Substitutions in a nanobody against an acyl carrier protein

The target is an acyl carrier protein from Actinomycetes: MEREEVVTALEKALTEVLDQPVHDLKGDTRLFEDLHLDSTTALETLMALEDTIGLEVDPEELDADDFETVDKFTDFVLKAKA

The starting nanobody, numbered sequentially along its chain: QVQLVESGGGLVRTGGSLRLSCAASGSVSDILFFKWYRQAPGLQREWIATIFHPGYPKYASSVEGRFTGSRENEETVYLYLNNLEPEDTAVYYCEVLDIGSLENYWGQGTQVTVSS

In silico complex, binder last:
Amino acid sequence: MEREEVVTALEKALTEVLDQPVHDLKGDTRLFEDLHLDSTTALETLMALEDTIGLEVDPEELDADDFETVDKFTDFVLKAKA
Amino acid sequence: QVQLVESGGGLVRTGGSLRLSCAASGSVSDILFFKWYRQAPGLQREWIATIFHPGYPKYASSVEGRFTGSRENEETVYLYLNNLEPEDTAVYYCEVLDIGSLENYWGQGTQVTVSS
């Protein structure tokens, strides 16, 4: 999967979870501070990506850095899909 | 700053049960997950469970079916250890991700000793 495909999937998941349009995410956009995610919406986003792109989160490897920015989260998704 | 305190460890016989707890305090804003690890002397730290809010637990295969994690509230999680074996002897640690700080925090651990 390419990085742009992951970002597009993330935008769609966030649009559904936050019930507002999310598009043109920058790599340095901070998931919690800039997009105002909380623990519930972050989990819902992970579950939405599981449903849409078959994301299989490794619960052992999940870490705070994975949620820092769009770039960090994209790296996490690509690693999980590899 | 978030502080974690593990408790509930102790000495039990093979087949026994314990309840561990991990309590977060301080400047806690919103905890994404609790993780449990264990480390026996001379071995590497082993992941055993991740518990999301609102109680979406995942387990390592080595403990699945015997250990159960549950979230008591926003700041406290339990780990129920059942059918304990001597191989479960270790220091048990919890880790949290606090969303407000985007930091992982660790406790100092609680000793579990399982005698034959």
């Amino acid at each position: 999967m390419e990085r742009e495909e992951v970002v597009t999937a993330l935008e769609k998941a966030l649009t559904e979870v936050l019930d507002q349009p999310v598009h043109d995410l920058k790599g340095d956009t901070r998931l919690f501070e800039d997009l105002h995610l909380d623990s519930t919406t972050a989990l819902e986003t992970l579950m939405a990506l599981e449903d849409t792109i078959g994301l299989e989160v490794d619960p052992e490897e999940l870490d705070a850095d994975d949620f820092e920015t769009v770039d960090k989260f994209t790296d996490f998704v690509l690693k999980a899909k590899a | 700053q978030v502080q974690l305190v593990e408790s509930g460890g102790g000495l039990v016989r093979t087949g026994g049960s314990l309840r561990l707890s991990c309590a977060a305090s301080g400047s806690v804003s919103d905890i994404l997950f609790f993780k449990w690890y264990r480390q026996a002397p001379g071995l590497q730290r082993e992941w055993i469970a991740t518990i999301f809010h609102p109680g979406y637990p995942k387990y390592a295969s080595s403990v699945e079916g015997r250990f159960t994690g549950s979230r008591e509230n926003e700041e406290t999680v339990y780990l129920y250890l059942n059918n304990l074996e001597p191989e479960d002897t270790a220091v048990y640690y919890c880790e949290v991700l606090d969303i407000g700080s985007l930091e992982n925090y660790w406790g100092q651990g609680t000793q579990v000793t399982v005698s034959s």

All structures and binding outcomes here were predicted, and none was measured.

Round 1 made Leu32→Tyr/Tyr56→Ser/Ile99→Thr in the nanobody, and computed binding went down. In CDR1, Tyr32 extended leucine's reach from target Ser39 and Phe67 to Ala42, Leu43 and Leu62. However, Ser56 in CDR2 lost target Leu43, and Thr99 in CDR3 lost target Asp38. Those smaller, polar side chains may have cost more than the ring gained. The starting design was kept.

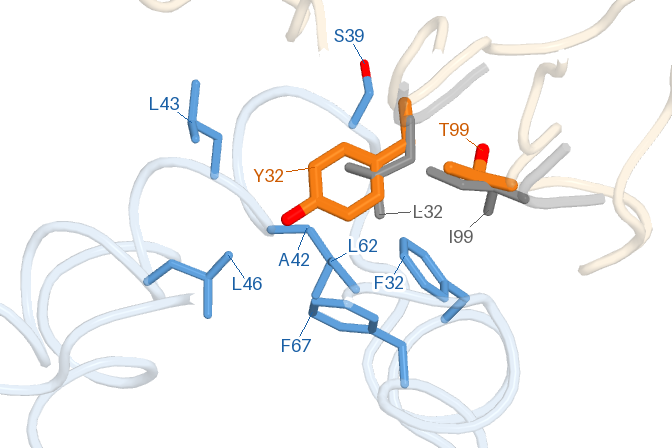
Leu32→Tyr and Ile99→Thr near target Phe32, Ser39, Leu43 and Phe67, with old side chains gray, new ones orange and target residues blue. In every panel, a dashed line is a polar contact in that particular model; the description keeps to bonds found in a majority of the models.

Round 2 tried Leu32→Phe/His53→Val/Ile99→Val/Glu103→Lys, giving what was expected to be a stronger binder. The nanobody's Phe32 added target Ala42 and Leu43 to leucine's contacts, plausibly filling a hydrophobic patch. Val53 in CDR2 remained marginal, Val99 kept target Phe32 and Ser39, and Lys103 made no lasting contact, though its charge may suit this acidic target. All four were carried forward.

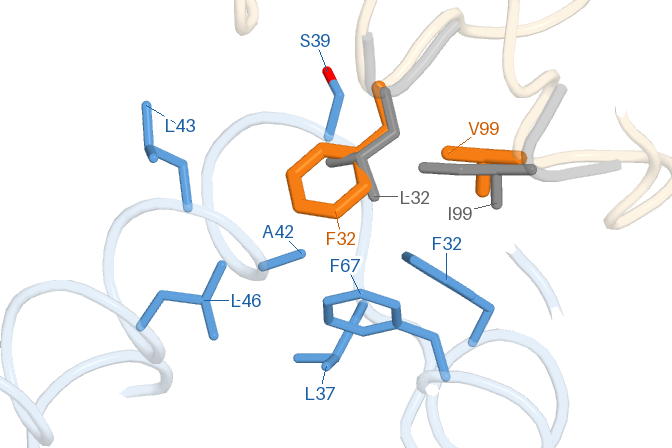
Leu32→Phe and Ile99→Val beside target Phe32, Ser39, Ala42, Leu43 and Phe67.

With Thr50→Tyr/Glu95→Asn/Leu102→Ala/Asn104→Ile in round 3, computed binding fell sharply below the best design so far. Tyr50 in CDR2 lost threonine's hydrogen bond to the target's Pro59 backbone, and binder Lys35 lost its bond to the Glu60 backbone. In CDR3, Ala102 gave up leucine's packing against target Phe32, Phe67 and Glu68, while Ile104 could not hydrogen-bond to target Asp63. Removing Glu95's like charge near that aspartate apparently did not compensate.

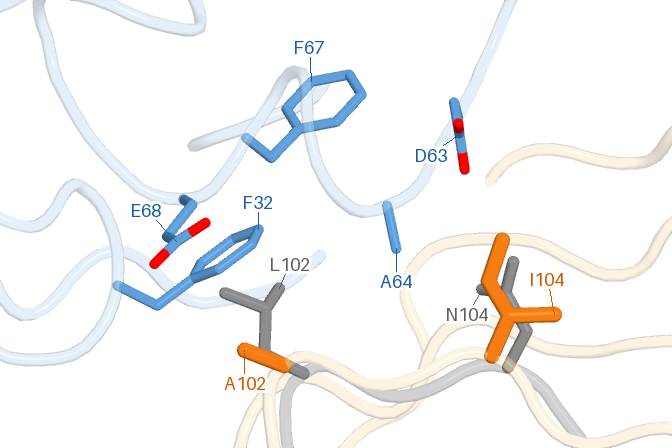
Leu102→Ala and Asn104→Ile near target Phe32, Asp63, Ala64 and Phe67.

Round 4, Phe34→Thr/Phe52→Tyr, was expected to yield a weaker binder. Tyr52 in CDR2 lay against target Leu43 and Leu62 as phenylalanine had, and neither residue at binder position 34 held a contact. The interface does not explain the drop, although losing a large hydrophobic side chain might have unsettled the nanobody itself.

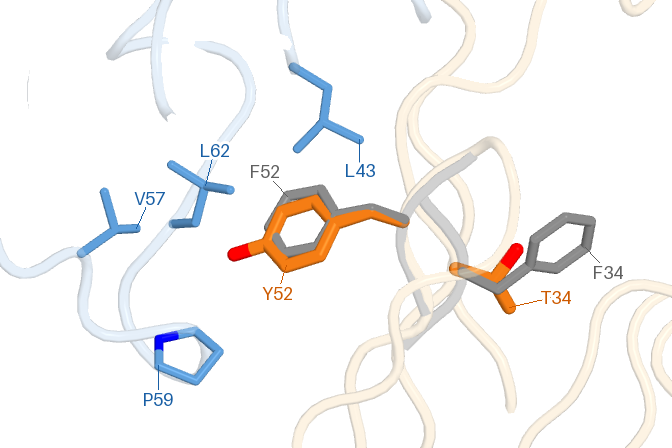
Phe52→Tyr and Phe34→Thr, shown with target Leu43, Pro59 and Leu62.

Pro54→Asn/Lys58→Gly, both in CDR2, left computed binding about level in round 5. Asn54 and binder Val53 settled against target Leu43 as Tyr56 left it, and Gly58 lost most of lysine's contact with target Pro59. Gains and losses may have cancelled, and the round 2 design stayed.

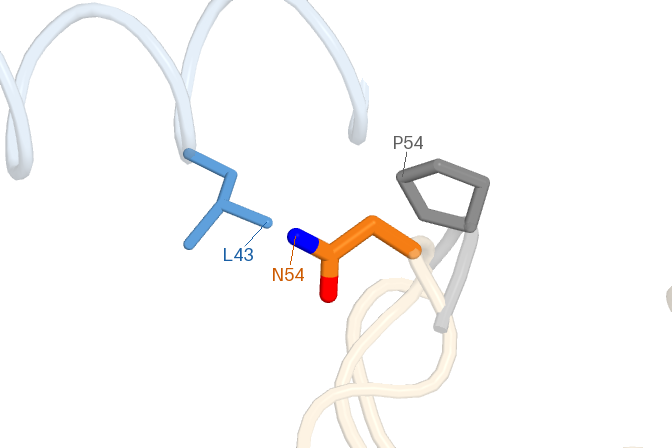
Pro54→Asn beside target Leu43.

Round 6 introduced Phe32→Ala/Phe33→Leu/Leu97→Tyr, and the result was expected to be a much weaker binder. Ala32 kept only target Ser39, leaving Ala42, Leu43 and Phe67. Leu33 still met target Leu62, and Tyr97 in CDR3 reached target Phe32, but binder Leu102 lost target Ala64 and Glu68. Stripping the ring from the hydrophobic patch was a likely contributor.

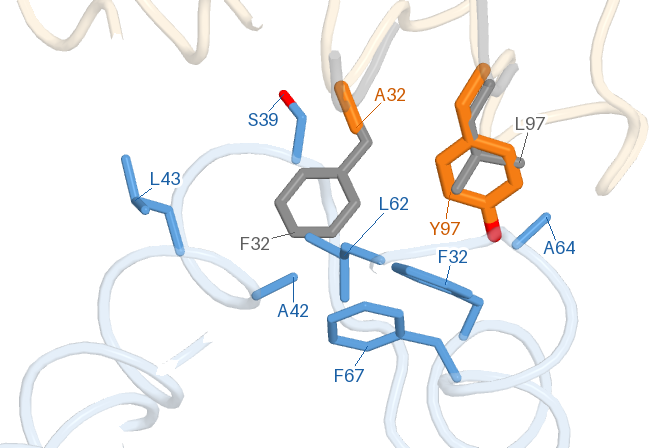
Phe32→Ala and Leu97→Tyr among target Phe32, Ser39, Leu43, Ala64 and Phe67.

In round 7, Phe32→Val/Lys35→Ile/Glu95→Phe/Leu102→Ile sent computed binding far down. The nanobody shifted on the target. Val32 only grazed target Ser39, and Ile35 could not replace lysine's hydrogen bonds to the target's Glu60 and Leu62 backbone. Phe95 found little to touch, Ile102 lost the target's aromatic residues, and binder Asp30 lost its bonds to Ser39. Several anchors went together, so no one substitution can be blamed.

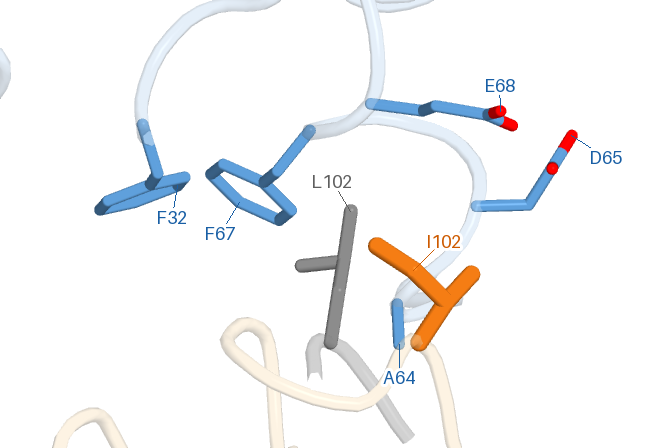
Leu102→Ile near target Phe32, Asp65, Phe67 and Glu68.

Round 8 combined Phe32→Ser/Phe52→Tyr/Val99→Ile for what was expected to be a weaker binder. Ser32 made a backbone hydrogen bond to target Ser39 but abandoned the hydrophobic patch. Tyr52 preserved the earlier contacts, while Ile99 moved from target Phe32 and Ser39 to Phe67. A polar contact seemed a poor exchange for a buried ring.

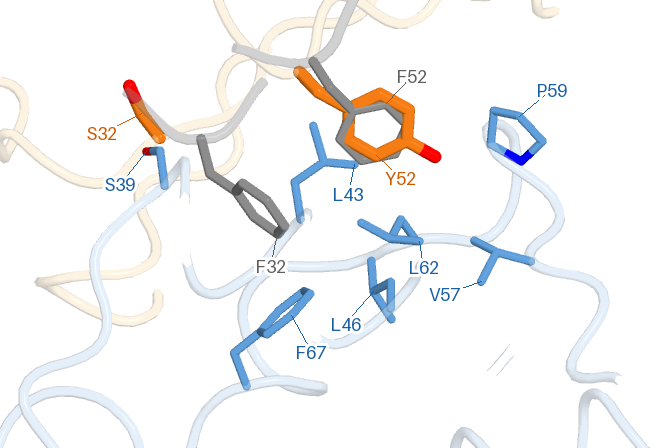
Phe32→Ser and Phe52→Tyr beside target Ser39, Leu43, Leu62 and Phe67.

Computed binding hardly moved in round 9, with Phe52→Tyr/Pro57→Val/Ser101→Pro. Tyr52 again met target Leu43 and Leu62, and binder positions 57 and 101 had no stable contact before or after. Tyrosine thus looked tolerable, which pointed toward Phe34→Thr as the problem in round 4. Nothing was carried forward.

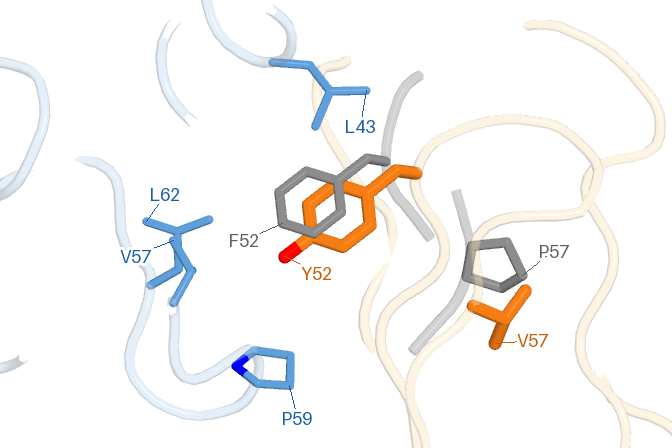
Phe52→Tyr and Pro57→Val, shown with target Leu43, Pro59 and Leu62.

Round 10 paired Val28→Ile/Pro54→Asn, and computed binding was essentially unchanged. Position 28 in CDR1 stayed out of the interface. As in round 5, binder Asn54 and Val53 took over target Leu43 from Tyr56, apparently an even trade. The round 2 design remained the best so far.

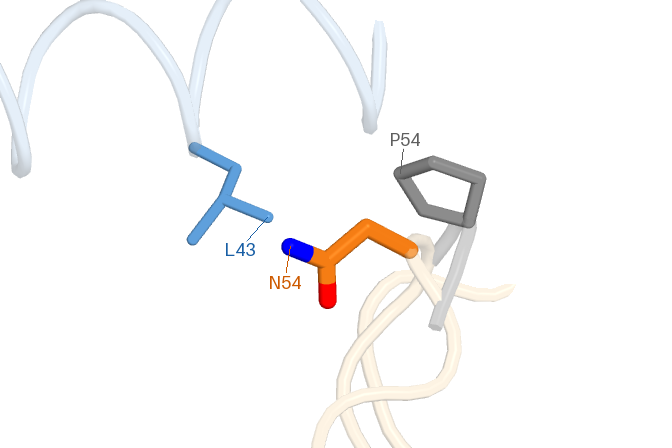
Pro54→Asn next to target Leu43.

Val53→Ser/Leu102→Glu/Asn104→Glu raised computed binding in round 11. Ser53 hydrogen-bonded to target Ser39, which valine had only brushed. Glu102 traded much of leucine's packing for a salt bridge with target Arg30, despite the nearby Glu33. Glu104 replaced a hydrogen bond to target Asp63 with one to the Ala64 backbone and lay against both residues, perhaps offsetting its repulsion from Asp63. Binder Glu95 no longer sat close to that aspartate. All three substitutions were kept.

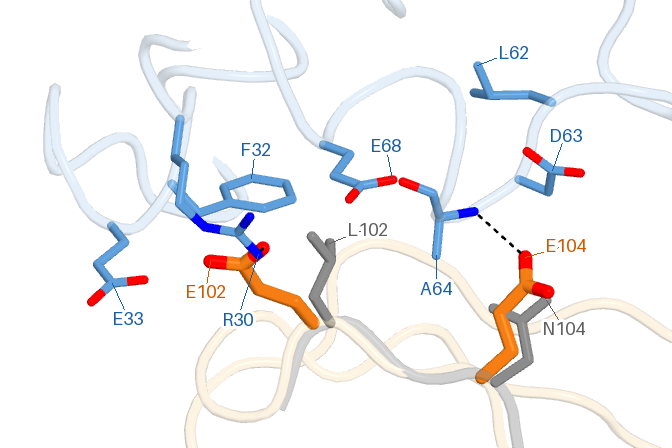
Leu102→Glu and Asn104→Glu near target Arg30, Glu33, Asp63 and Ala64.

Round 12 applied Asp30→Asn/Phe32→Gly to this new design, which was then expected to be a far weaker binder. Asn30 in CDR1 removed a like charge near target Asp38 but lost the hydrogen bonds to Ser39's side chain and backbone. Gly32 left the hydrophobic patch bare, and the nanobody changed position. These two binder residues probably helped hold CDR1 in place.

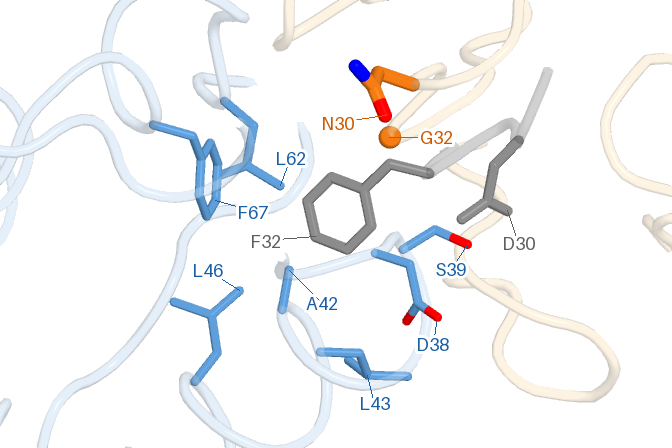
Asp30→Asn and Phe32→Gly beside target Asp38, Ser39, Leu43 and Phe67.

After Ile31→Leu/Thr50→Asn/Ser53→Asn in round 13, computed binding dropped steeply. Leu31 was as peripheral as isoleucine, and Asn53 lost serine's hydrogen bond to target Ser39. Asn50, although polar, lost the bond to the target's Pro59 backbone, and binder Lys35 again let go of Glu60. The echo of round 3 suggested that threonine's size and hydroxyl placement mattered.

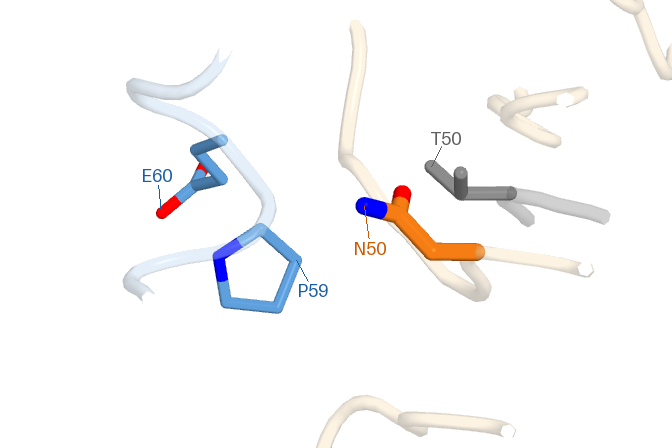
Thr50→Asn beside target Pro59 and Glu60.

The round 14 variant, Phe32→Leu/Leu97→Phe/Glu102→Asp, was expected to be a weaker binder. Leu32 no longer reached target Leu43, and the shorter Asp102 lost the salt bridge to target Arg30. Phe97 added target Phe32 and Phe67 to leucine's contact with Ala64, but that seemingly did not make up for the shorter side chains.

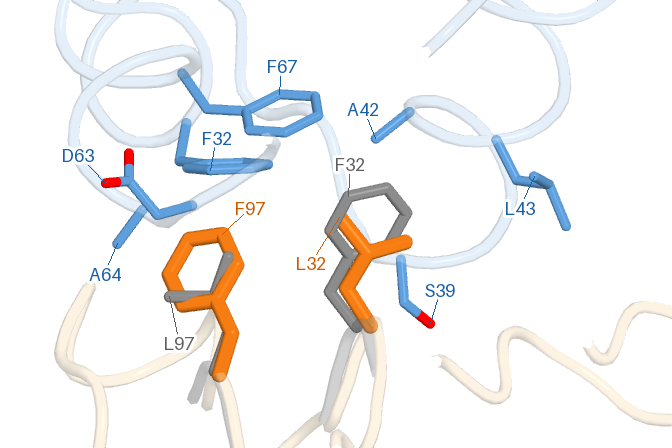
Phe32→Leu and Leu97→Phe among target Phe32, Leu43, Ala64 and Phe67.

Round 15 made the reversions Ser53→Val/Glu104→Asn, and computed binding went down. Val53 lost the hydrogen bond to target Ser39. Asn104 regained its bond to target Asp63 but gave up Ala64, and binder Glu95 was again close to Asp63. Since Glu102 remained, the gain in round 11 seemed to need at least one of the other two substitutions.

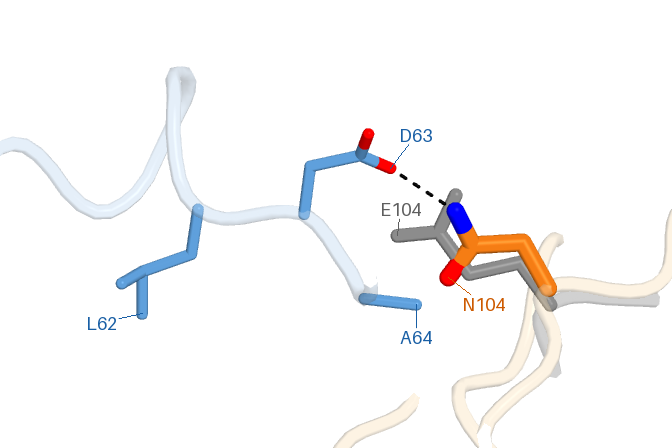
Glu104→Asn near target Asp63 and Ala64.

Round 16 brought together Phe52→Tyr/Pro54→Asn, producing a design expected to be a stronger binder. Tyr52 kept target Leu43 but not Leu62, and Asn54 lay against Leu43, which proline had scarcely reached. Binder Phe32 gained target Leu46, Ser53 bonded to the target's Ser39 backbone, and Val99 met target Asp38. Neither substitution had come with a gain before, so the benefit may have depended on their pairing or on the round 11 changes. Both were retained.

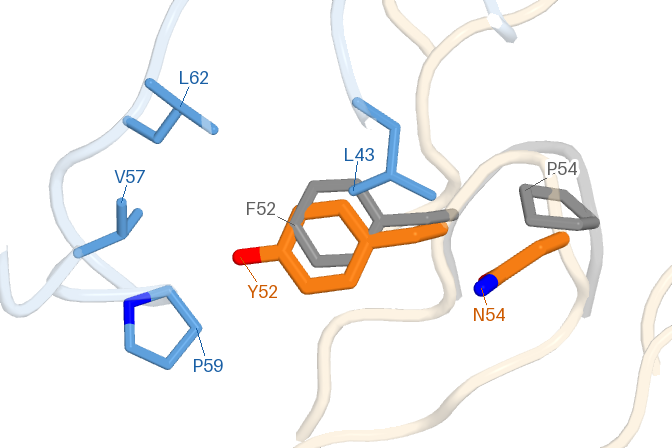
Phe52→Tyr and Pro54→Asn beside target Leu43, Pro59 and Leu62.

Ser53→Val/Lys58→Gly/Glu102→Leu lowered computed binding in round 17. Val53 exchanged a hydrogen bond to target Ser39 for packing with Ser39 and Leu43. Leu102 gave up the salt bridge to target Arg30 and spread over Phe32, Ala64, Phe67 and Glu68. Gly58 lost most of the contact with target Pro59, the one change that brought nothing in return.

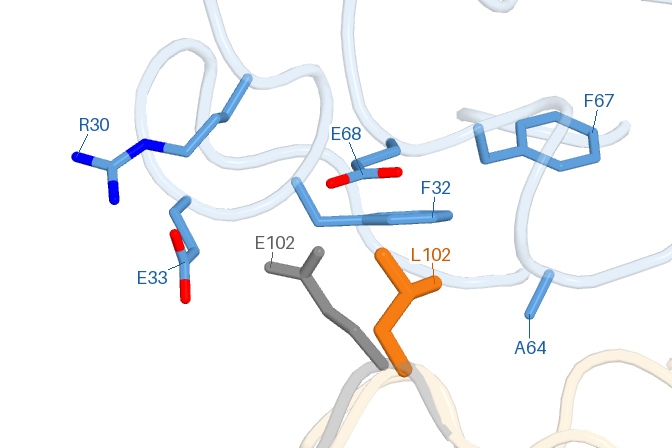
Glu102→Leu among target Arg30, Phe32, Ala64 and Phe67.

Round 18 used Ser53→Val/Ser101→Pro/Glu102→Leu, and computed binding went up. Val53 and Leu102 made the same exchanges as in round 17, and binder Leu97 gained target Phe67. Pro101, like serine, had no stable contact, though it may have stiffened CDR3. Keeping Lys58, adding Pro101, or both separated this result from the previous one. Each of those positions had been changed in an earlier neutral round, so context probably mattered. This became the best design so far.

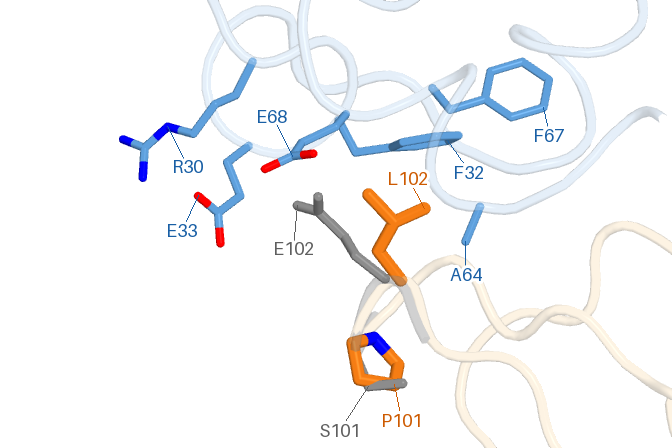
Glu102→Leu and Ser101→Pro, shown with target Arg30, Phe32, Ala64 and Phe67.

Round 19 tested Phe33→Leu/Thr50→Gln/Tyr52→Arg/Val99→Ile, and the variant was expected to be a much weaker binder. Arg52 formed a salt bridge with target Glu50, but Leu33 lost target Asp63, and Ile99 exchanged target Phe32 for Phe67. Gln50 lost the hydrogen bond to the target's Pro59 backbone, while binder Lys35 swapped the Glu60 backbone for that of Pro59. The new charge pair apparently could not repay these disruptions.

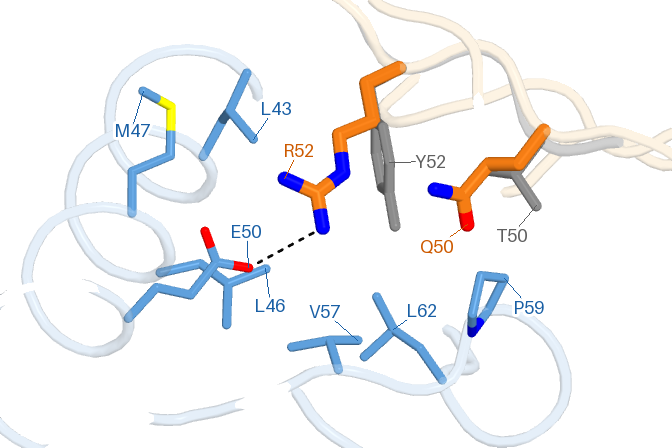
Tyr52→Arg and Thr50→Gln near target Leu43, Glu50 and Pro59.

The best design overall came from round 18 and was expected to be a far stronger binder than the start, with a confidently predicted interface. It carried Leu32→Phe/Phe52→Tyr/His53→Val/Pro54→Asn/Ile99→Val/Ser101→Pro/Glu103→Lys/Asn104→Glu.

Its sequence: QVQLVESGGGLVRTGGSLRLSCAASGSVSDIFFFKWYRQAPGLQREWIATIYVNGYPKYASSVEGRFTGSRENEETVYLYLNNLEPEDTAVYYCEVLDVGPLKEYWGQGTQVTVSS

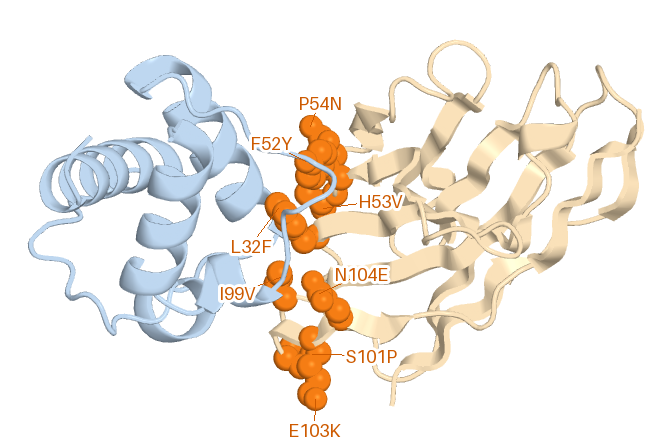
The final complex, with the target pale blue, the binder pale orange and side chains that differ from the start as orange spheres.

Against this target, the predictions favor hydrophobic packing framed by well-placed hydrogen bonds. They favor phenylalanine at binder position 32, over target Ala42, Leu43, Leu46, Leu62 and Phe67, with Tyr52, Val53 and Asn54 gathered around Leu43. In CDR3, the aliphatic Leu97, Val99 and Leu102 cover target Phe32, Ala64 and Phe67, though glutamate at 102 offers an alternative through target Arg30. The favored polar anchors are binder Asp30 at target Ser39, Lys35 and Thr50 at the backbone of the target's Pro59 to Leu62 loop, and Glu104 at the Ala64 backbone. Framework Trp47 and CDR2 Lys58 lie against target Pro59.

The predictions argue against shrinking binder position 32, replacing Thr50 with a larger residue, or giving up hydrogen bonds merely to remove a like charge or gain a salt bridge. Because substitutions were always made in groups, these preferences are inferences from recurring patterns.